Interviewer: A tryptophan sits on a strand in this site, next to a loop bearing a tyrosine. The target is a GNAT family N-acetyltransferase from Pseudonocardiaceae: MTELYIRSACSADLEPFAAAFGDHRYFTDRLTRQKNGRGVLFLAWLDYSLAGNVYLWLEEAEERPIREQLPGVALLTHLQVRDELRNRGVGQALVAAVERRLVEAGRDRVALAVLTDNHDAARLYDRLDYRDWGHGEVICYAQRRLPGGGILEEPERCHVLTKDLAKPSAPPPRTESSVVGVSRQG

The starting binder is a 66-residue minibinder: MKIPESLAEMEASIRSMEGYLEFLREQIANGDSDNAPEVRELLRRPQGAYKRLLRKYKEAEAESRQ

Predicted complex (target, then binder):
């Protein structure tokens, strides 16, 4: 039976995920930010394999147009699924974990940036009811690893997509029943 | 003789899950999270996943020796 398991990261996940996805600096940075309350790193396993990750960015957006048009918006960033495990629901489940965490925190919207030529990601987000923000493309800086080991940041064009998250149909949000869990997702 | 790649991946997952269970137990012991039933119930799912992974790992290890 196929088992898909998702949870937020802890420090013990650093070495396994850095080795599997090849970016120790990235995971170190995101776990440090998470420890300081600045975001949440979500991890996925599929049938015992390290299958994917996504980072919920809760700080100010790095892209100026996003800061200006969507002040304070939470960002879904760096959705990553291992190539051999694609098309098995891992990406959709990671997005759902981000959305669920935001709803539990009383947030009513999430945004993301997707490269204009990444049509597979765009189709996923369209199926999940993400819509273009209506303010045009933005420039994102994508890191590219050079053959000699250096890092080059290149400007890339991105669509910005948003999704309104579930709201109560009538009364104000319920008073918090504080479920302060060790895991912040279901 | 080298460890098959699938066993190495299972070992990495085992280390992650052991570390996560240790982290959760420390949170409960330190009182950093409420000792509400919801917190204790959340331990059951990762414990179950860990036991299933260990069983699958031992099966794969035994088969690799044949």
């Amino acid at each position: 039976m196929t088992e898909l398991y998702i949870r937020s990261a802890c420090s013990a996940d650093l070495e396994p995920f850095a080795a599997a996805f090849g970016d120790h600096r990235y995971f170190t940075d995101r776990l440090t930010r998470q420890k300081n309350g600045r975001g949440v790193l979500f991890l996925a396993w599929l049938d015992y394999s390290l299958a994917g990750n996504v980072y919920l960015w809760l700080e100010e957006a790095e892209e100026r147009p996003i800061r200006e048009q969507l002040p304070g918006v939470a960002l879904l960033t760096h959705l990553q699924v291992r190539d051999e495990l694609r098309n098995r629901g891992v990406g959709q489940a990671l997005v759902a974990a981000v959305e669920r965490r935001l709803v539990e925190a009383g947030r009513d919207r999430v945004a993301l940036a997707v490269l204009t030529d990444n049509h597979d990601a765009a189709r996923l987000y369209d199926r999940l009811d993400y819509r273009d923000w209506g303010h045009g493309e933005v420039i994102c800086y994508a890191q590219r690893r050079l053959p000699g080991g250096g890092i080059l940041e290149e400007p890339e064009r991105c669509h910005v997509l948003t999704k309104d998250l579930a709201k109560p149909s009538a009364p104000p949000p319920r008073t918090e029943s504080s479920v302060v869990g060790v895991s912040r997702q279901g | 003789m080298k460890i098959p790649e699938s066993l190495a991946e299972m070992e990495a997952s085992i280390r992650s899950m052991e570390g996560y269970l240790e982290f959760l137990r420390e949170q409960i012991a330190n009182g950093d999270s409420d000792n509400a039933p919801e917190v204790r119930e959340l331990l059951r799912r990762p414990q179950g996943a860990y036991k299933r992974l260990l069983r699958k790992y031992k099966e794969a290890e035994a088969e690799s020796r044949q």

How do they meet?

Designer: All structures and effects here come from computed models assessed at the interface, not from measurements. The binder's first helix lies against that tryptophan, Trp45, and the target's Arg7 and Cys10. Its second helix meets the target's Glu3, Tyr5 and Tyr48. This design is our initial reference.

Interviewer: What happens with glutamate 9 to aspartate in the binder?

Designer: Glu9, in the first helix, forms a salt bridge with target Arg82. The replacement is predicted to be tolerated, with no real gain, so the reference stays. Asp9 only grazes the target's Tyr48, Ser49 and Arg82, suggesting that the bridge needs the longer side chain but contributes little.

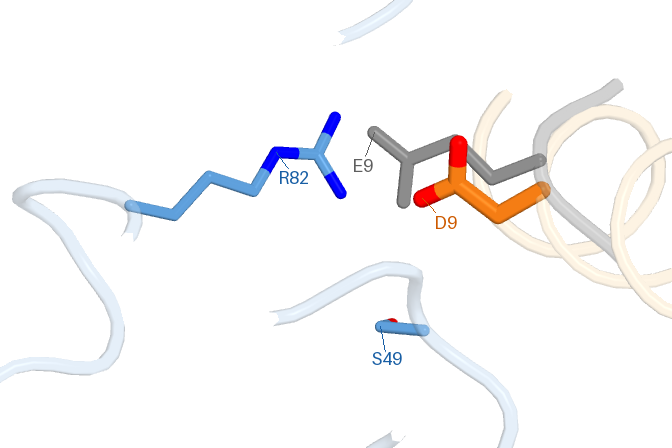
Glutamate 9 to aspartate near target Ser49 and Arg82, with the old side chain gray, the new one orange and target residues blue. These views use one predicted model apiece and draw its polar contacts as dashes; a bond that most other predictions lack is treated as absent in the text.

Interviewer: And leucine 24 to lysine?

Designer: Leu24, further along that helix, rests against Val182 in the target's tail. Lysine is predicted to be damaging. The candidate has no reliable placement, perhaps because a charged side chain makes a poor partner for valine.

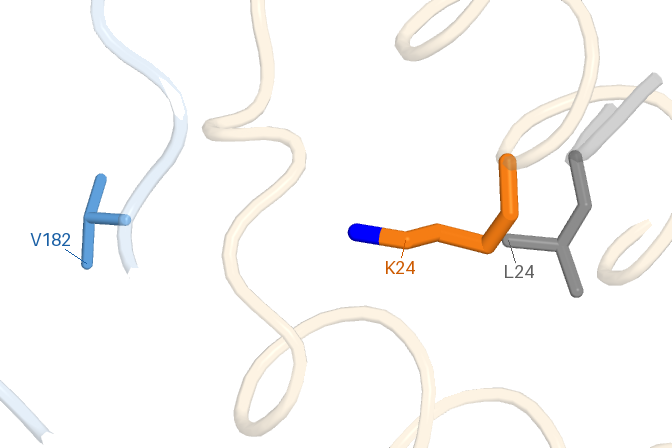
Leucine 24 to lysine beside target Val182.

Interviewer: What about leucine 42 to phenylalanine?

Designer: Leu42, in the second helix, makes no lasting contact with the target. The prediction is that this replacement is damaging. The binding arrangement becomes uncertain, and the contacts don't explain why.

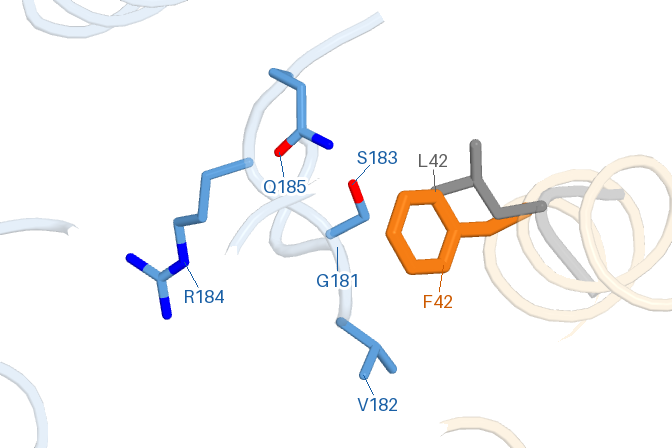
Leucine 42 to phenylalanine, overlaid on the reference pose near target Gly181 to Gln185.

Interviewer: Suppose glutamate 9 to histidine comes with tyrosine 20 to isoleucine.

Designer: Glu9 pairs with Arg82, while the binder's Tyr20 lies against target Arg7 and Cys10. Together the replacements are predicted to be damaging, and no dependable pose emerges. An acid and an aromatic ring disappear at once, so neither can take the blame alone.

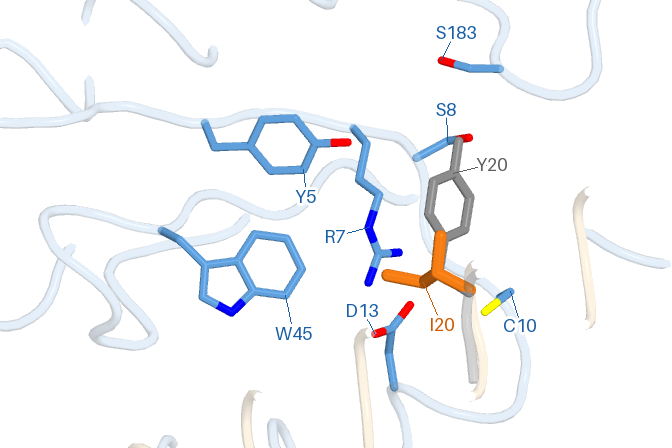
Tyrosine 20 to isoleucine, overlaid on the reference pose with target residues including Arg7, Cys10 and Trp45.

Interviewer: How does glycine 19 to aspartate fare?

Designer: Gly19, in the first helix, just brushes the target's Cys10 and Ala12. Aspartate is expected to be damaging. The model cannot place this candidate with confidence. Possibly the new side chain lacks room, or its charge repels the target's nearby Asp13.

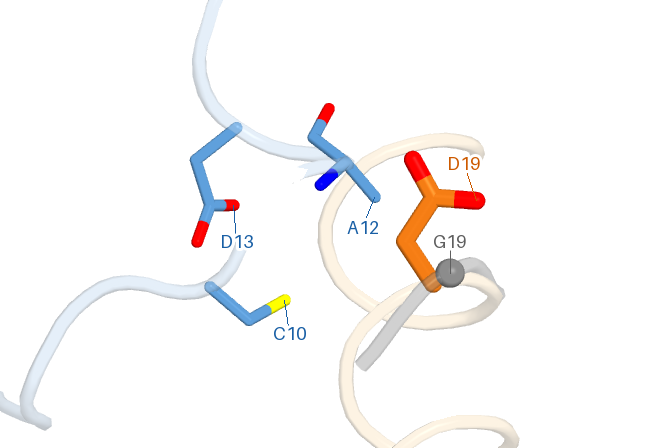
Glycine 19 to aspartate, overlaid on the reference pose near target Cys10, Ala12 and Asp13.

Interviewer: And serine 13 to isoleucine?

Designer: The binder's Ser13 hydrogen-bonds to Trp45 and the backbone of Tyr48. Here the predicted effect is damaging, with the docking left in doubt. Isoleucine is bulkier and has no hydroxyl, so it probably fits badly where a small polar group meets the target.

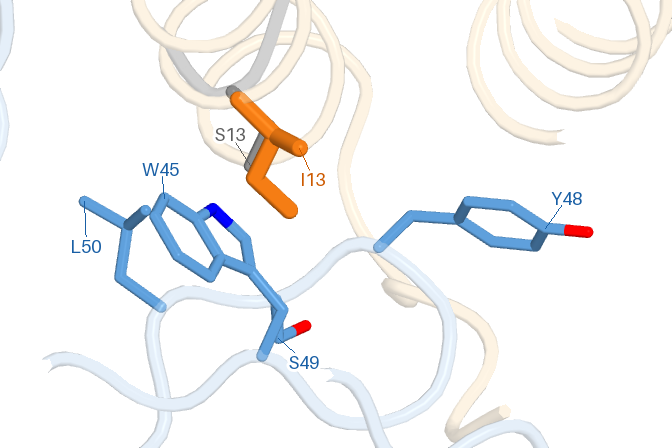
Serine 13 to isoleucine, overlaid on the reference pose near target Trp45, Tyr48, Ser49 and Leu50.

Interviewer: What does tyrosine 20 to tryptophan do?

Designer: It enlarges the ring that meets Arg7 and Cys10, and is predicted to be damaging. No trustworthy pose results. Being aromatic is apparently not enough, and tyrosine's particular shape may matter.

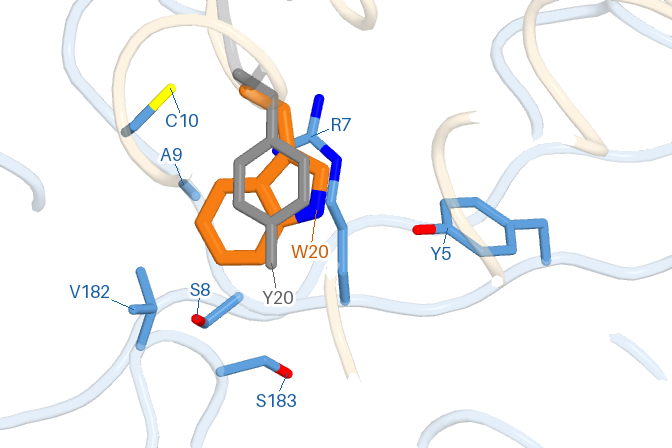
Tyrosine 20 to tryptophan, overlaid on the reference pose with target residues including Arg7, Cys10 and Val182.

Interviewer: And tyrosine 20 to methionine?

Designer: This puts a flexible chain in place of that same ring. Methionine, too, is predicted to be damaging, and leaves the placement unsettled. With both a larger and a slimmer side chain faring poorly, I infer a close fit for tyrosine, whose flat face can lie along an arginine.

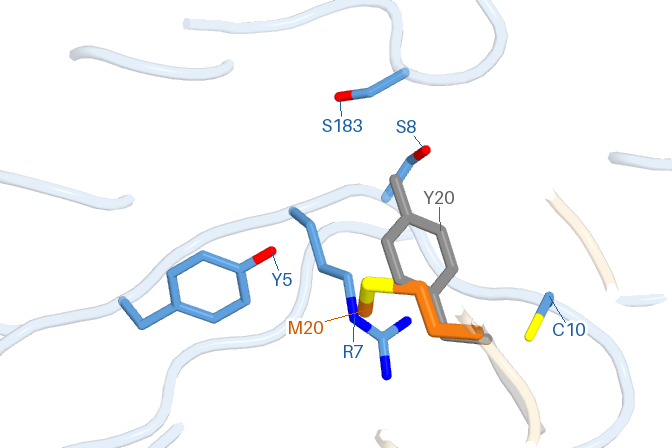
Tyrosine 20 to methionine, overlaid on the reference pose with target residues including Tyr5, Arg7 and Cys10.

Interviewer: What about arginine 52 to tyrosine with lysine 56 to tyrosine?

Designer: In the second helix, Arg52 forms a salt bridge with target Glu3, and Lys56 leans on Tyr48. The pair comes out as damaging in the prediction, with no convincing arrangement. Losing the charge pairing could be responsible, as could crowding by the rings, but the effects can't be separated.

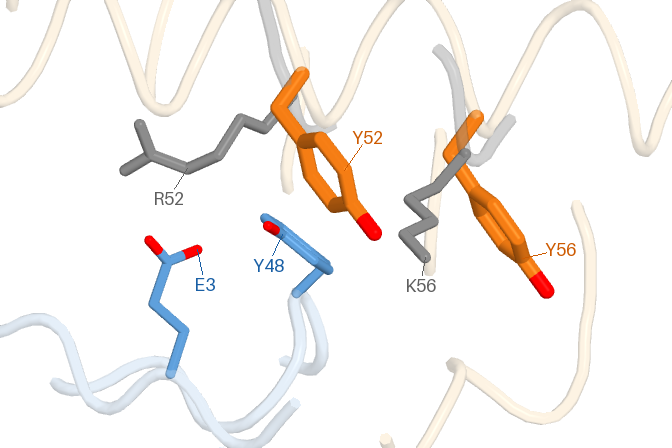
Arginine 52 to tyrosine and lysine 56 to tyrosine beside target Glu3 and Tyr48.

Interviewer: How about leucine 24 to isoleucine?

Designer: Leu24 touches Val182, and isoleucine has the same size but branches nearer the backbone. That is predicted to be damaging, and the pose is unreliable. Since lysine also fares poorly, leucine's shape or its ease in forming a helix may matter more than greasiness alone.

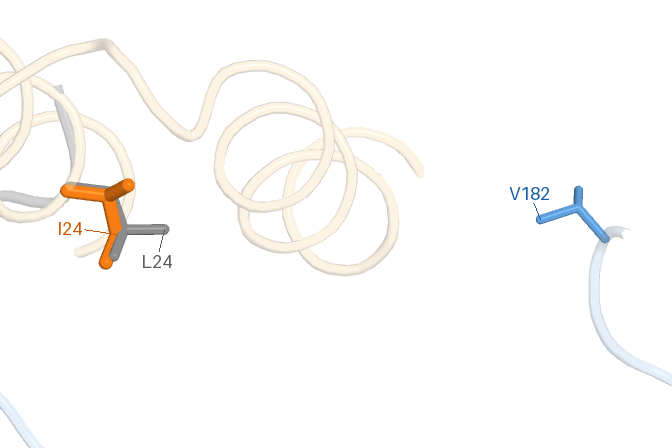
Leucine 24 to isoleucine beside target Val182.

Interviewer: And methionine 17 to leucine together with leucine 24 to isoleucine?

Designer: The binder's Met17 sits against Trp45, and Leu24 against Val182. The combination is predicted to be damaging, again without a credible pose. Ile24 does that by itself, so we learn little about Leu17. The starting design remains the reference.

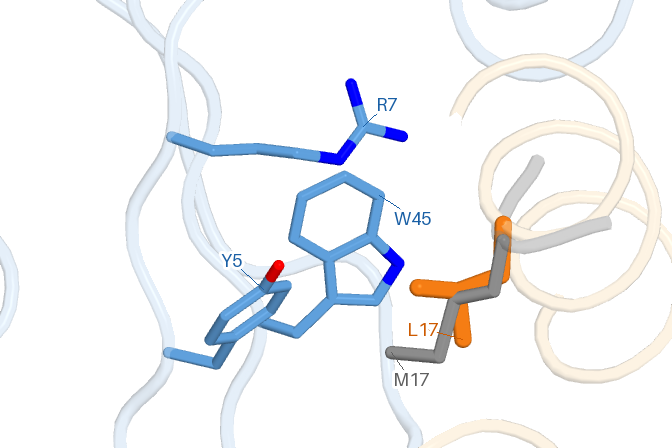
Methionine 17 to leucine near target Tyr5, Arg7 and Trp45.

Interviewer: What happens with alanine 12 to leucine plus aspartate 32 to alanine?

Designer: The binder's Ala12, in the first helix, skims target Pro16 and Leu50, while its Asp32, in a loop, has no stable target contact. This candidate is predicted to be strongly advantageous and becomes the reference. Leu12 nestles against Pro16, Ala19 and Ala20 on a target helix, and the binder's Ser16 now also meets Pro16. Ala32 still makes no stable contact. Covering that nonpolar patch is a plausible explanation, though neither replacement appears alone.

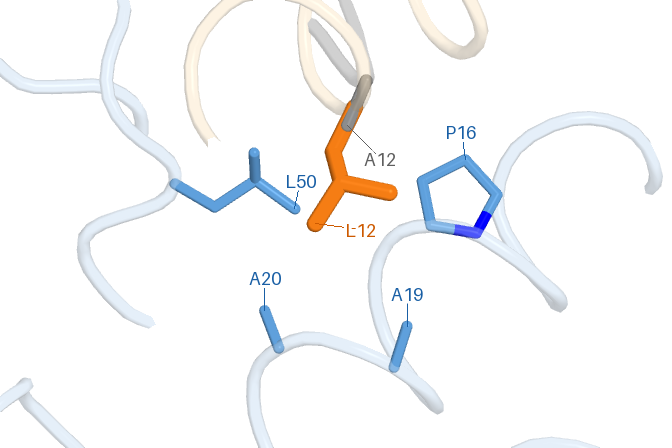
Alanine 12 to leucine near target Pro16, Ala19, Ala20 and Leu50.

Interviewer: And alanine 49 to valine?

Designer: Ala49, in the binder's second helix, makes only glancing contact with Tyr48. Valine is predicted to be advantageous and joins the reference. It presses against target Tyr5, while the binder's Met17 trades Trp45 for Tyr5. The extra methyl groups likely fill space beside that ring.

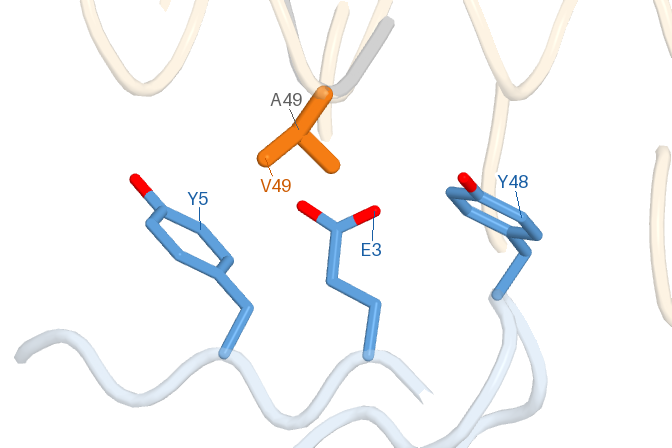
Alanine 49 to valine near target Glu3, Tyr5 and Tyr48.

Interviewer: What about proline 46 to alanine?

Designer: Pro46, also in the second helix, lightly touches Tyr5. The prediction calls this replacement advantageous, so it is carried forward. Ala46 touches Tyr5 just as lightly, so contacts don't account for the gain. Alanine may steady the helix by restoring the backbone hydrogen-bond donor that proline lacks.

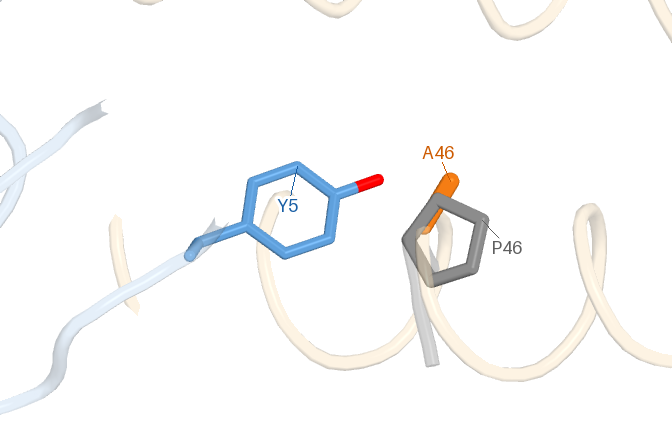
Proline 46 to alanine beside target Tyr5.

Interviewer: And serine 16 to glycine?

Designer: The binder's Ser16 hydrogen-bonds to target Asp13 and, through its backbone, to Arg7. It also fits against Pro16 and Trp45. Glycine is predicted to be severely damaging, so the reference stands. Only the backbone bond survives at this position, and the binder shifts. Leu12 loses target Ala19, although Lys56 gains a hydrogen bond to the backbone of target Asp47. Serine probably anchors the helix, which glycine may also loosen.

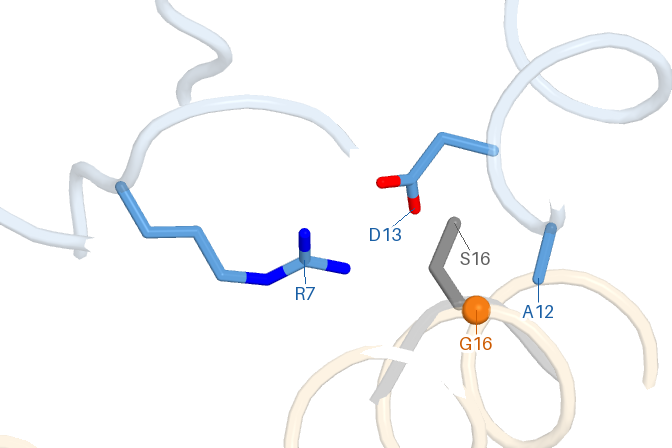
Serine 16 to glycine, with the earlier binder overlaid on the new pose near target Arg7, Ala12 and Asp13.

Interviewer: Which design comes out best?

Designer: The one carrying Leu12, Ala32, Ala46 and Val49. It is predicted to be far better than the start, with a confidently modelled interface: MKIPESLAEMELSIRSMEGYLEFLREQIANGASDNAPEVRELLRRAQGVYKRLLRKYKEAEAESRQ

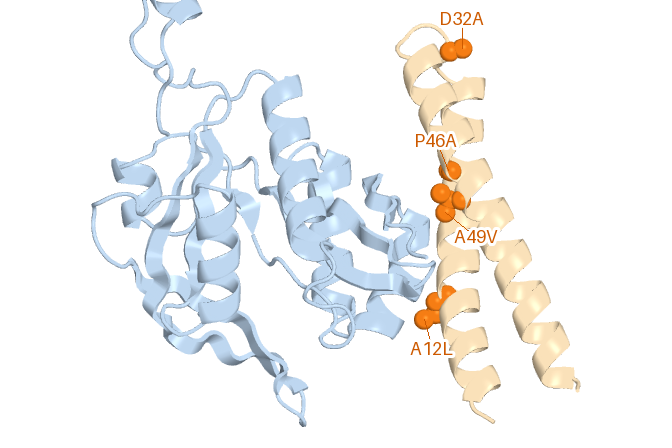
The final complex, with the target pale blue, the binder pale orange and side chains that differ from the start as orange spheres.

Interviewer: So what does this target want from a binder?

Designer: On the first helix, the predictions favor small hydroxyl-bearing residues: Ser13 for Trp45 and the Tyr48 backbone, and Ser16 for the target's Asp13. Around them come nonpolar or aromatic side chains, with Leu12 on the target's Pro16 and Ala19, Met17 on Tyr5, Tyr20 on Arg7 and Cys10, and Phe23 on Cys10. Position 9 accepts either acid.

On the second helix, they favor alanine over proline at 46 and a compact hydrophobic Val49 against Tyr5 and Tyr48. Arg52, Leu53 and Lys56 flank Tyr48, with Arg52 also pairing with Glu3.

They argue against isoleucine at 13, glycine at 16, aspartate at 19, tryptophan or methionine at 20, lysine or isoleucine at 24, phenylalanine at 42, and tyrosines at 52 and 56 together.